The target is Transporter, from Hyphomicrobiales: MSRYTVQITNGTTTDDEGTIGYDRPLRTFFLQAFPDPETDECALWLGAFLEEYPTLESIIEAARTQGYEVRGLTKEMMLAMLKEAGPPHPPSLGERLGIVR

The starting antibody Fv, numbered sequentially along each chain, is: VH: EVQLQESGPSLVKPSQTLSLTCSVTGDSVTNYYWSWIRKFPGNKLEYMGYIYGGGHTYYHPSLKSRISITRDTSKNQYYLQLNSVTTEDTATYYCARFPFIYWGQGTSVTVSS VL: DIVLTQSPATLSVTPGDSVSLSCRASQSVDSALHWYQQKSHESPRLLIKYASQRASGIPSRFSGSGSGTDFTLSINSVETEDFGMYFCQQSFTRPITFGGGTKLEIK

The predicted pose of the binder on its target:
Amino acid sequence: MSRYTVQITNGTTTDDEGTIGYDRPLRTFFLQAFPDPETDECALWLGAFLEEYPTLESIIEAARTQGYEVRGLTKEMMLAMLKEAGPPHPPSLGERLGIVR
Amino acid sequence: EVQLQESGPSLVKPSQTLSLTCSVTGDSVTNYYWSWIRKFPGNKLEYMGYIYGGGHTYYHPSLKSRISITRDTSKNQYYLQLNSVTTEDTATYYCARFPFIYWGQGTSVTVSS
Amino acid sequence: DIVLTQSPATLSVTPGDSVSLSCRASQSVDSALHWYQQKSHESPRLLIKYASQRASGIPSRFSGSGSGTDFTLSINSVETEDFGMYFCQQSFTRPITFGGGTKLEIK
């Protein structure tokens, strides 16, 4: 599982220690930000379940739909995550028809 | 500290709608996955569904035709509605935040004529 | 749905014994398997997340192991406050499912 630090912001609340990566067992990109200091669980958590976000574009768009922008994502990070993801698996029916490209 | 508390009727007649409220303190219902889970007589747990993020919901497929989970961000509450109940819906209902570290105390609901 | 089968249904032990509780998944859940304790008159309490990670505040006598389909919760030197129900739960894929539970009781 790769993890890279990025900035996650909605214009009023910002987490400079947000995390983006690819989870190989779940076959999904994931995004986490705004951890609960007592439990370490994140208030923003995309990619918690099997095959939710099979492409980097799909998770970036899902974040935007919730009002968040991902900043500081470098080409090196993107290429590393894409290499780990490999060829995409078929997304769920809802994802193929839904809000992701 | 995050706290969740269920409220609603303890007795509902068959064919009616079960409506429960979860009041949340210590965090916003606009963050995290906010879930309903029930425990049947005999200690069987069933995950019912969640509301997340911008109001996106997920429902257990066996309940999808009769369940609704909504929220009111101004009251910091989220709600369960379960339509057309039968005696098989008799259970203790919990609100909980995924991953289920925080749970409400549970509320016992009996479906009986 | 992924079915989680817990065994044994009941485990009777004396305080100080070490025990293992089993959870088997009908298909792989990788490491997305979690363990809960529920005592009488209480809500469930998270013990172990992601097969082996103790939740905050959980005593070190609790440990978890396994991946894929076979998982174990171990309690080294059971204490009197440990008696109650234990459930496994998977979050690998929706719907989220729970095991049927193991009752840990005093011998």
């Amino acid at each position: 599982m790769s993890r890279y630090t990025v900035q996650i912001t909605n214009g009023t609340t910002t987490d400079d220690e947000g995390t983006i990566g690819y989870d190989r067992p779940l076959r999904t990109f994931f995004l986490q930000a705004f951890p609960d200091p007592e439990t370490d669980e994140c208030a923003l958590w995309l990619g918690a379940f099997l095959e939710e976000y099979p492409t980097l574009e799909s998770i970036i768009e899902a974040a935007r739909t919730q009002g968040y922008e991902v900043r500081g994502l470098t080409k090196e990070m993107m290429l590393a995550m894409l290499k780990e993801a490999g060829p995409p698996h078929p997304p769920s029916l809802g994802e193929r028809l839904g809000i992701v490209r | 500290e995050v706290q969740l508390q269920e409220s609603g009727p303890s007795l509902v007649k068959p064919s009616q709608t079960l409506s429960l409220t979860c009041s949340v303190t210590g965090d916003s219902v606009t963050n995290y996955y906010w879930s309903w889970i029930r425990k049947f007589p005999g200690n069987k747990l069933e995950y019912m569904g969640y509301i997340y993020g911008g109001g996106h919901t997920y429902y257990h497929p066996s309940l999808k035709s009769r369940i609704s989970i909504t929220r009111d961000t101004s009251k910091n509450q989220y709600y369960l509605q379960l339509n057309s109940v039968t005696t098989e819906d008799t259970a203790t209902y919990y609100c909980a935040r995924f991953p289920f570290i925080y749970w409400g105390q549970g509320t016992s609901v009996t479906v009986s004529s | 749905d992924i079915v989680l089968t817990q065994s044994p249904a009941t485990l009777s032990v004396t305080p100080g014994d070490s025990v293992s509780l089993s959870c088997r998944a009908s298909q792989s859940v990788d490491s997305a398997l979690h363990w809960y304790q529920q005592k009488s008159h209480e809500s469930p309490r998270l013990l172990i997340k992601y097969a082996s990670q103790r939740a905050s505040g959980i005593p070190s006598r609790f440990s978890g192991s396994g991946s894929g389909t076979d998982f174990t919760l171990s309690i080294n030197s059971v204490e009197t406050e440990d008696f109650g129900m234990y459930f496994c739960q998977q979050s690998f894929t929706r719907p989220i499912t729970f095991g049927g539970g193991t009752k840990l009781e005093i011998k």

All structures and binding outcomes described here are computational predictions, not measurements.

The first trial makes the edit heavy-chain Y32V in CDR-H1, where the tyrosine lies against target E41, C42 and A43 and shares a backbone hydrogen bond with A43. Once Y32V is in the sequence, predicted affinity is far lower, and the starting design remains the baseline. The variant cannot be placed reliably on the target. Valine is probably too short to cover the surface beneath the ring.

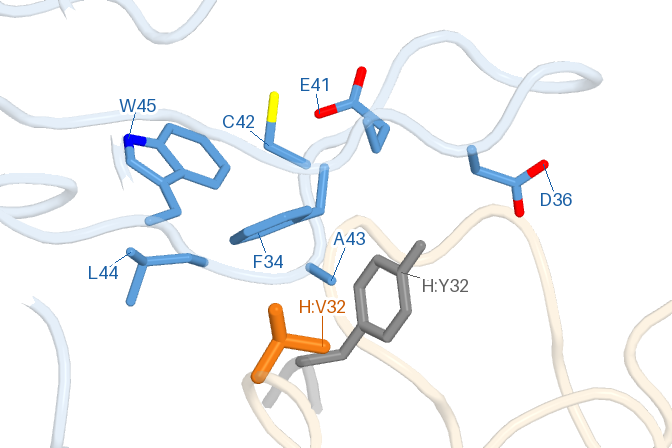
Heavy-chain Y32V, overlaid on the earlier design's pose, with the old side chain gray, the new one orange and target residues, including E41, C42 and A43, blue. Dashes in these pictures mark polar contacts in a single prediction; the discussion ignores those that don't recur across predictions.

The second trial tests light-chain A32Y in CDR-L1, where the alanine has no consistent target contact. According to the prediction, this variant binds better than the baseline, and it becomes the new baseline. The tyrosine hydrogen-bonds to target D23 and rests on L26, suggesting that a large side chain with a polar tip spans a gap that alanine leaves open.

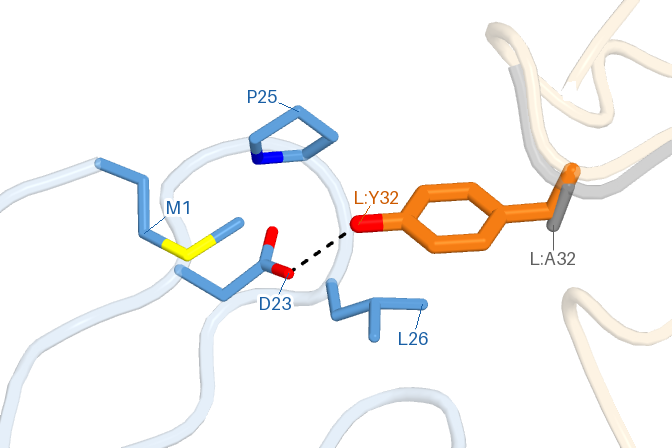
Light-chain A32Y with target M1, D23, P25 and L26.

Heavy-chain R97H replaces a CDR-H3 arginine that forms a salt bridge with target D36. Next to the baseline, the variant is predicted to bind worse. The histidine makes no persistent contact, probably because it is too short and too weakly charged to maintain the bridge.

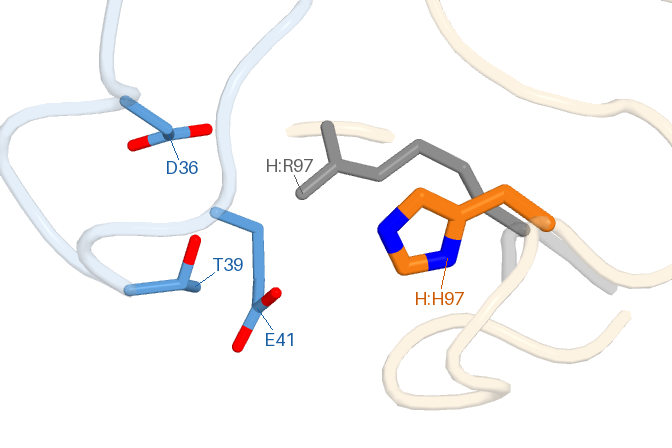
Heavy-chain R97H with target D36, T39 and E41.

The next trial combines heavy-chain G53E/light-chain D30E. The CDR-H2 glycine grazes target Q66, and the CDR-L1 aspartate sits against target P25. With these edits, the antibody is expected to bind much less tightly. No dependable binding pose emerges. Added negative charge may suit this acidic target poorly, but the two edits cannot be separated here.

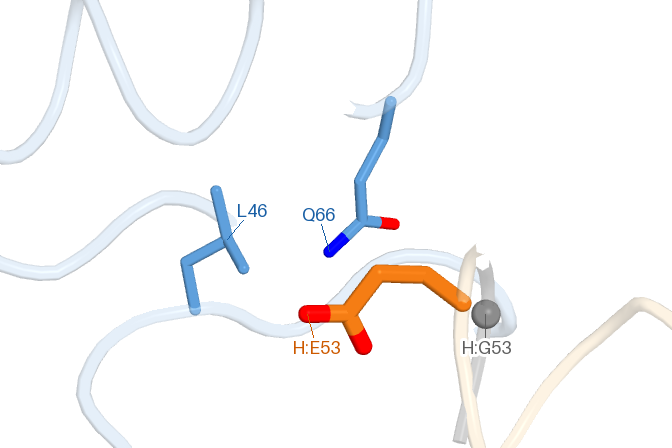
Heavy-chain G53E, overlaid on the earlier design's pose, with target L46 and Q66.

Light-chain Y50D/I96F alters a CDR-L2 tyrosine that skims target W45 and a CDR-L3 isoleucine that meets target F49. In the prediction, the pair seems to hurt binding severely. The variant's placement is uncertain, so its contacts are unknown. A carboxylate near the target tryptophan or crowding around the target phenylalanine could be responsible.

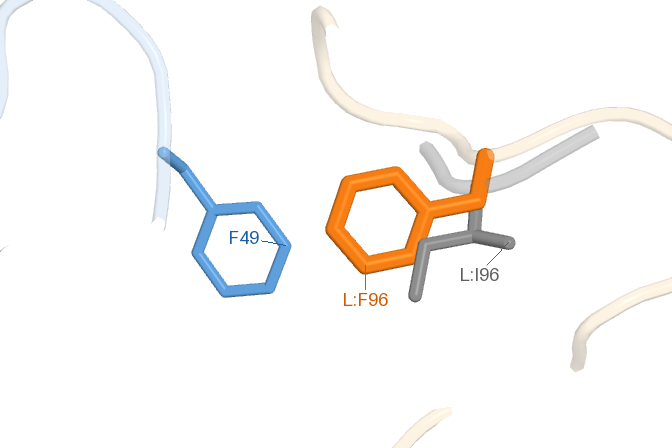
Light-chain I96F, overlaid on the earlier design's pose, with target F49.

Heavy-chain G53D changes only the glycine at the edge of target Q66. Predicted engagement of the target wanes sharply. The aspartate now lies against Q66, a contact that does not explain the loss. The position may need glycine's small size or backbone flexibility.

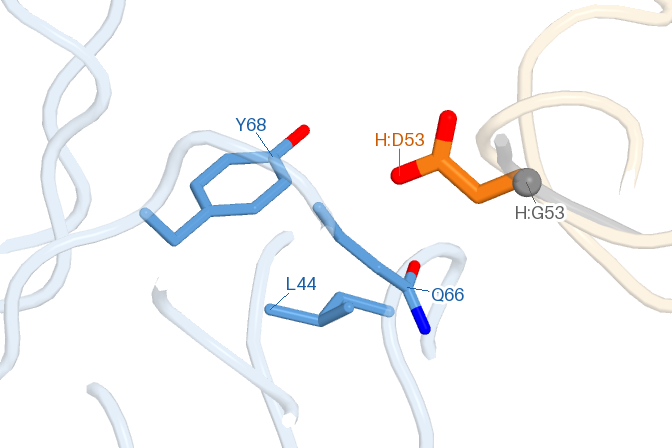
Heavy-chain G53D with target L44, Q66 and Y68.

Heavy-chain N31R replaces a CDR-H1 asparagine that contacts target A43. Once the edit is in place, computed affinity is essentially unchanged, and the baseline is kept. Arginine preserves the A43 contact, which apparently does not depend on asparagine's chemistry. Heavy-chain Y33 loses contact with target F49 at no evident cost.

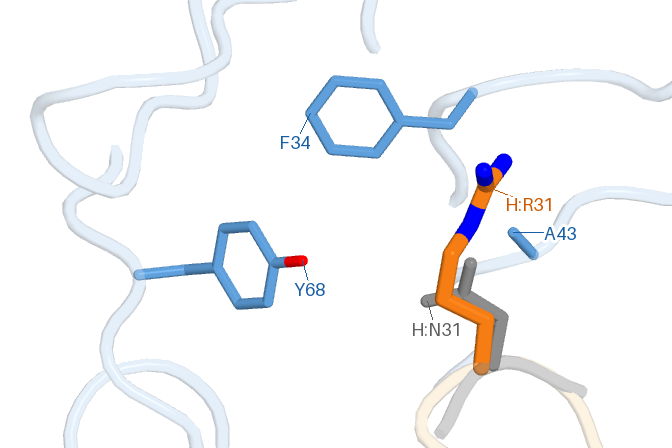
Heavy-chain N31R with target F34, A43 and Y68.

Heavy-chain Y52H/G53Y changes neighbouring CDR-H2 residues. The original tyrosine hydrogen-bonds to the backbone of target W45 and leans on L46 and Q66, while the glycine just reaches Q66. According to the prediction, the variant binds far worse than the baseline. The new tyrosine hydrogen-bonds to the backbones of target A43 and L44 and contacts L44, Q66 and Y68. However, the histidine only brushes its predecessor's partners, and heavy-chain Y33 and Y50 both leave target F49. The added contacts may come at the price of a disturbed fit nearby.

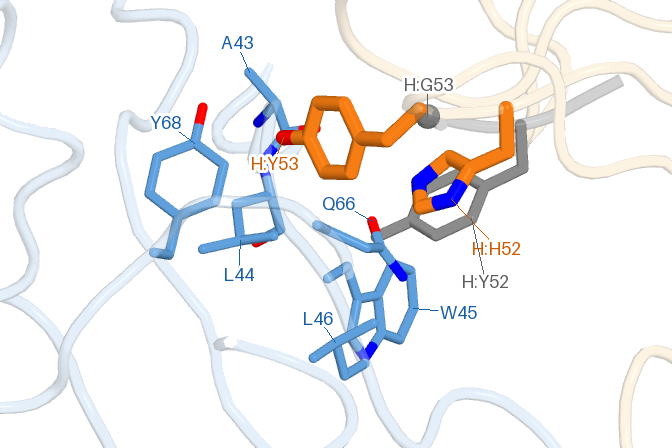
Heavy-chain Y52H/G53Y with target A43, L44, W45, L46, Q66 and Y68.

Heavy-chain Y50R replaces a CDR-H2 ring that rests on target F49. Compared with the baseline, the variant is modelled to bind far worse. Arginine finds no stable partner, heavy-chain Y33 separates from target F49, and heavy-chain Y52 loses its hydrogen bond to target W45 and its contact with L46. Heavy-chain N31 gains a hydrogen bond to target Y68, and light-chain K49 a salt bridge to target D40. These apparently cannot offset the disrupted aromatic packing.

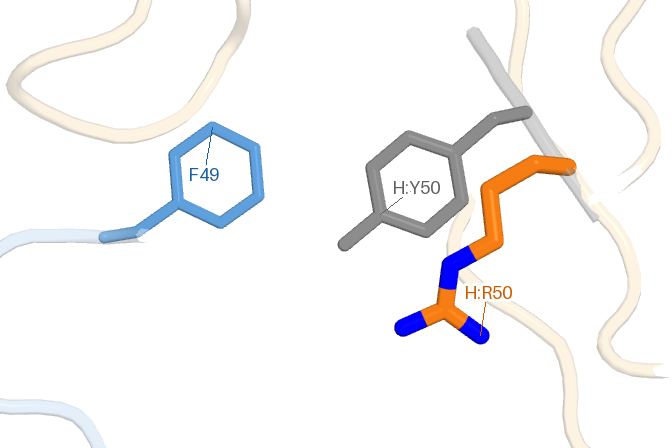
Heavy-chain Y50R with target F49.

Heavy-chain R97H/light-chain Y32R changes both the arginine paired with target D36 and the tyrosine contacting target D23 and L26. With this pair, the antibody is expected to bind less tightly. The new arginine forms a salt bridge with D23 and still contacts L26. The histidine hydrogen-bonds to target E41, while heavy-chain Y102 loses target T39. Because R97H alone is also unfavorable, the missing D36 bridge may suffice as an explanation, leaving the effect of Y32R unresolved.

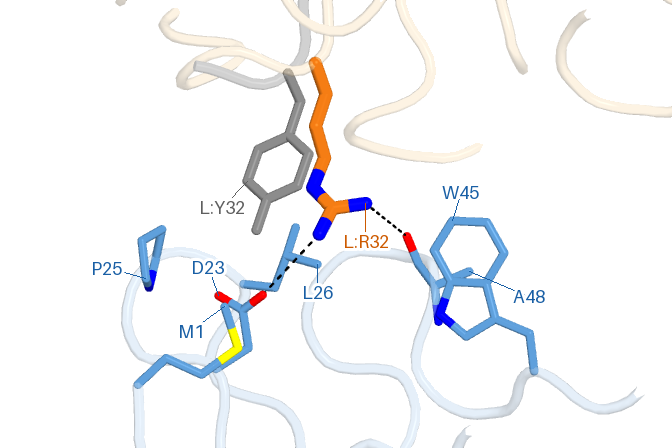
Light-chain Y32R with target residues including D23, P25 and L26.

Heavy-chain R97Y/P99K replaces the same arginine, bridged to target D36, and a CDR-H3 proline lying against target E41. The computation suggests that these edits hurt binding greatly. Tyrosine contacts E41, and lysine lies along target W45 and hydrogen-bonds to the A48 backbone. Light-chain K49 gains a salt bridge to target D40, but light-chain R94 loses one to target E52, heavy-chain I101 leaves target T39, and heavy-chain E1 approaches the like-charged target E38. Poorer charge pairing, including the loss at D36, is a plausible cause.

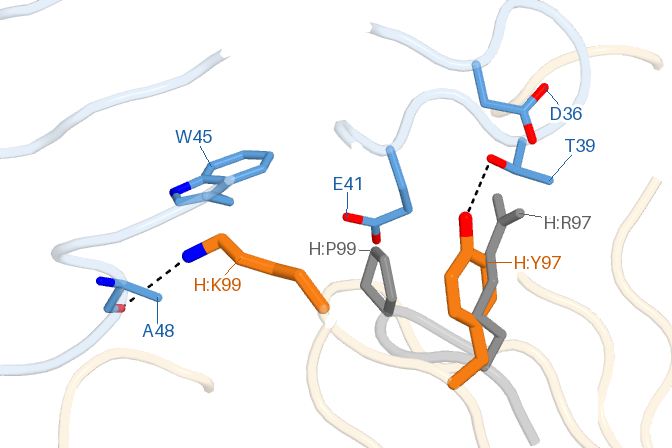
Heavy-chain R97Y/P99K with target D36, T39, E41, W45 and A48.

Light-chain D30S replaces the aspartate beside target P25. Predicted engagement persists about unchanged, and the edit is not carried forward. Serine scarcely reaches P25, and heavy-chain Y33 loses its contact with target F49, suggesting that neither interaction contributes much.

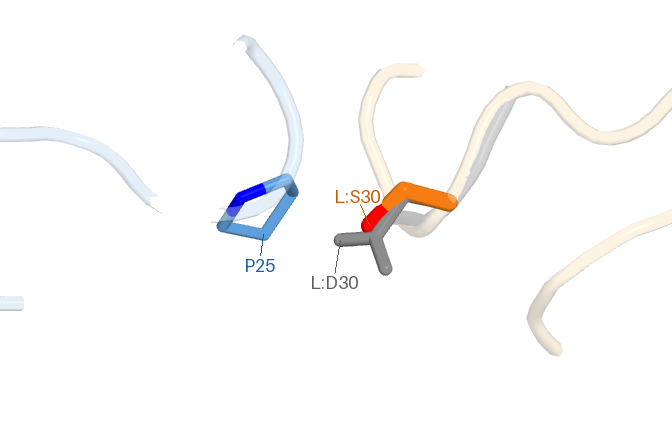
Light-chain D30S with target P25.

Heavy-chain Y33P/light-chain Y32S replaces two tyrosines. The first, in CDR-H1, hydrogen-bonds to the backbone of target W45 and touches F49, and the second engages target D23 and L26. Once both edits are present, predicted affinity is far lower. No reliable complex is obtained. Both side-chain hydrogen bonds are probably lost, and proline may also distort its loop.

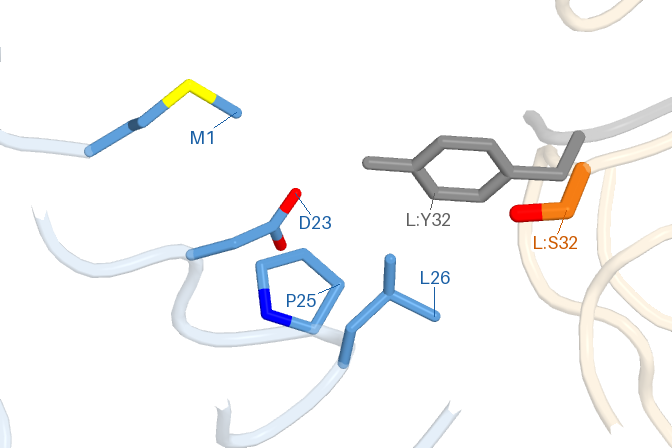
Light-chain Y32S with target M1, D23, P25 and L26.

Heavy-chain P99F/light-chain P95L replaces the CDR-H3 proline on target E41 and a CDR-L3 proline with no consistent target contact. According to the prediction, the variant binds better than the baseline, and both edits are carried forward. Phenylalanine lies against target E41 and W45, and its backbone hydrogen-bonds to E41. Heavy-chain F98 gains contact with target A48, and light-chain framework residue K49 forms a salt bridge with target D40. The aromatic ring plausibly improves the fit against W45. The leucine makes no lasting contact, but an indirect contribution cannot be excluded.

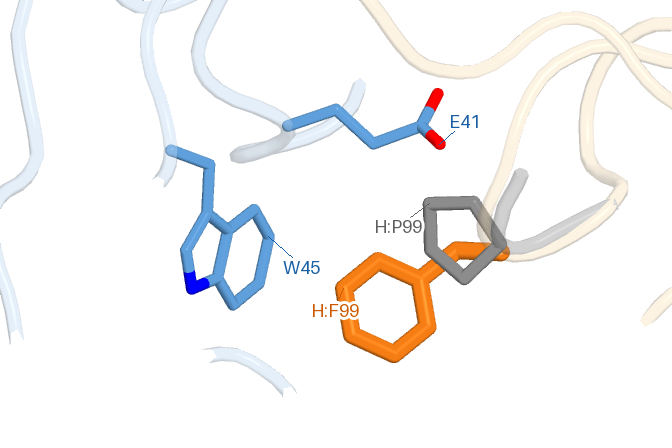
Heavy-chain P99F with target E41 and W45.

Light-chain Y32S, now made alone on the new baseline, replaces the tyrosine that hydrogen-bonds to target D23 and rests on L26. Next to that baseline, the variant is predicted to bind worse. Serine holds neither partner, so a hydroxyl seems insufficient without the ring's reach. Heavy-chain F98, light-chain K49 and light-chain I96 also lose their contacts with target A48, D40 and F49, respectively.

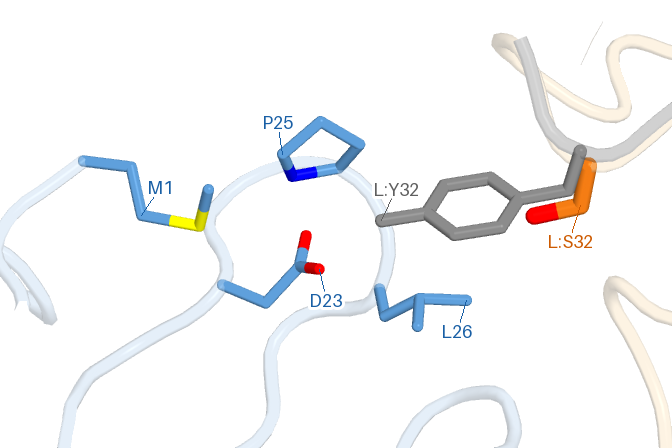
Light-chain Y32S with target M1, D23, P25 and L26.

The best design overall carries heavy-chain P99F and light-chain A32Y/P95L. It has a confidently modelled interface and is predicted to bind far better than the starting design. Its sequence is: VH: EVQLQESGPSLVKPSQTLSLTCSVTGDSVTNYYWSWIRKFPGNKLEYMGYIYGGGHTYYHPSLKSRISITRDTSKNQYYLQLNSVTTEDTATYYCARFFFIYWGQGTSVTVSS VL: DIVLTQSPATLSVTPGDSVSLSCRASQSVDSYLHWYQQKSHESPRLLIKYASQRASGIPSRFSGSGSGTDFTLSINSVETEDFGMYFCQQSFTRLITFGGGTKLEIK

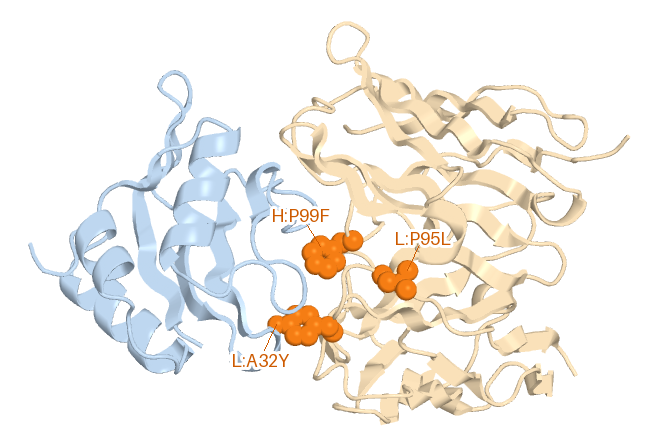
The final complex, with the target pale blue, the antibody pale orange and the side chains that differ from the start shown as orange spheres.

The predictions favor a binder that surrounds target W45 and F49 with aromatic and hydrophobic side chains: heavy-chain Y33, Y50, F98 and F99, and light-chain I96. The evidence for F99 comes only in combination with light-chain L95. The acidic target loop from D36 to E41 is best met by long, positive side chains, chiefly heavy-chain R97, which in the final design bridges target D36 and E41 and hydrogen-bonds to T39, while light-chain K49 pairs with target D40. Tyrosine is favored at heavy-chain position 32, to cover target E41 to A43, and at light-chain position 32, to reach target D23 and L26. Light-chain F92, which is never varied, covers target P25, L26 and L50.

Heavy-chain position 31 and light-chain position 30 appear more permissive. The predictions disfavor shrinking either Y32, placing arginine at heavy-chain position 50, and every tested replacement of heavy-chain R97 or G53, even where the substitute makes new contacts of its own.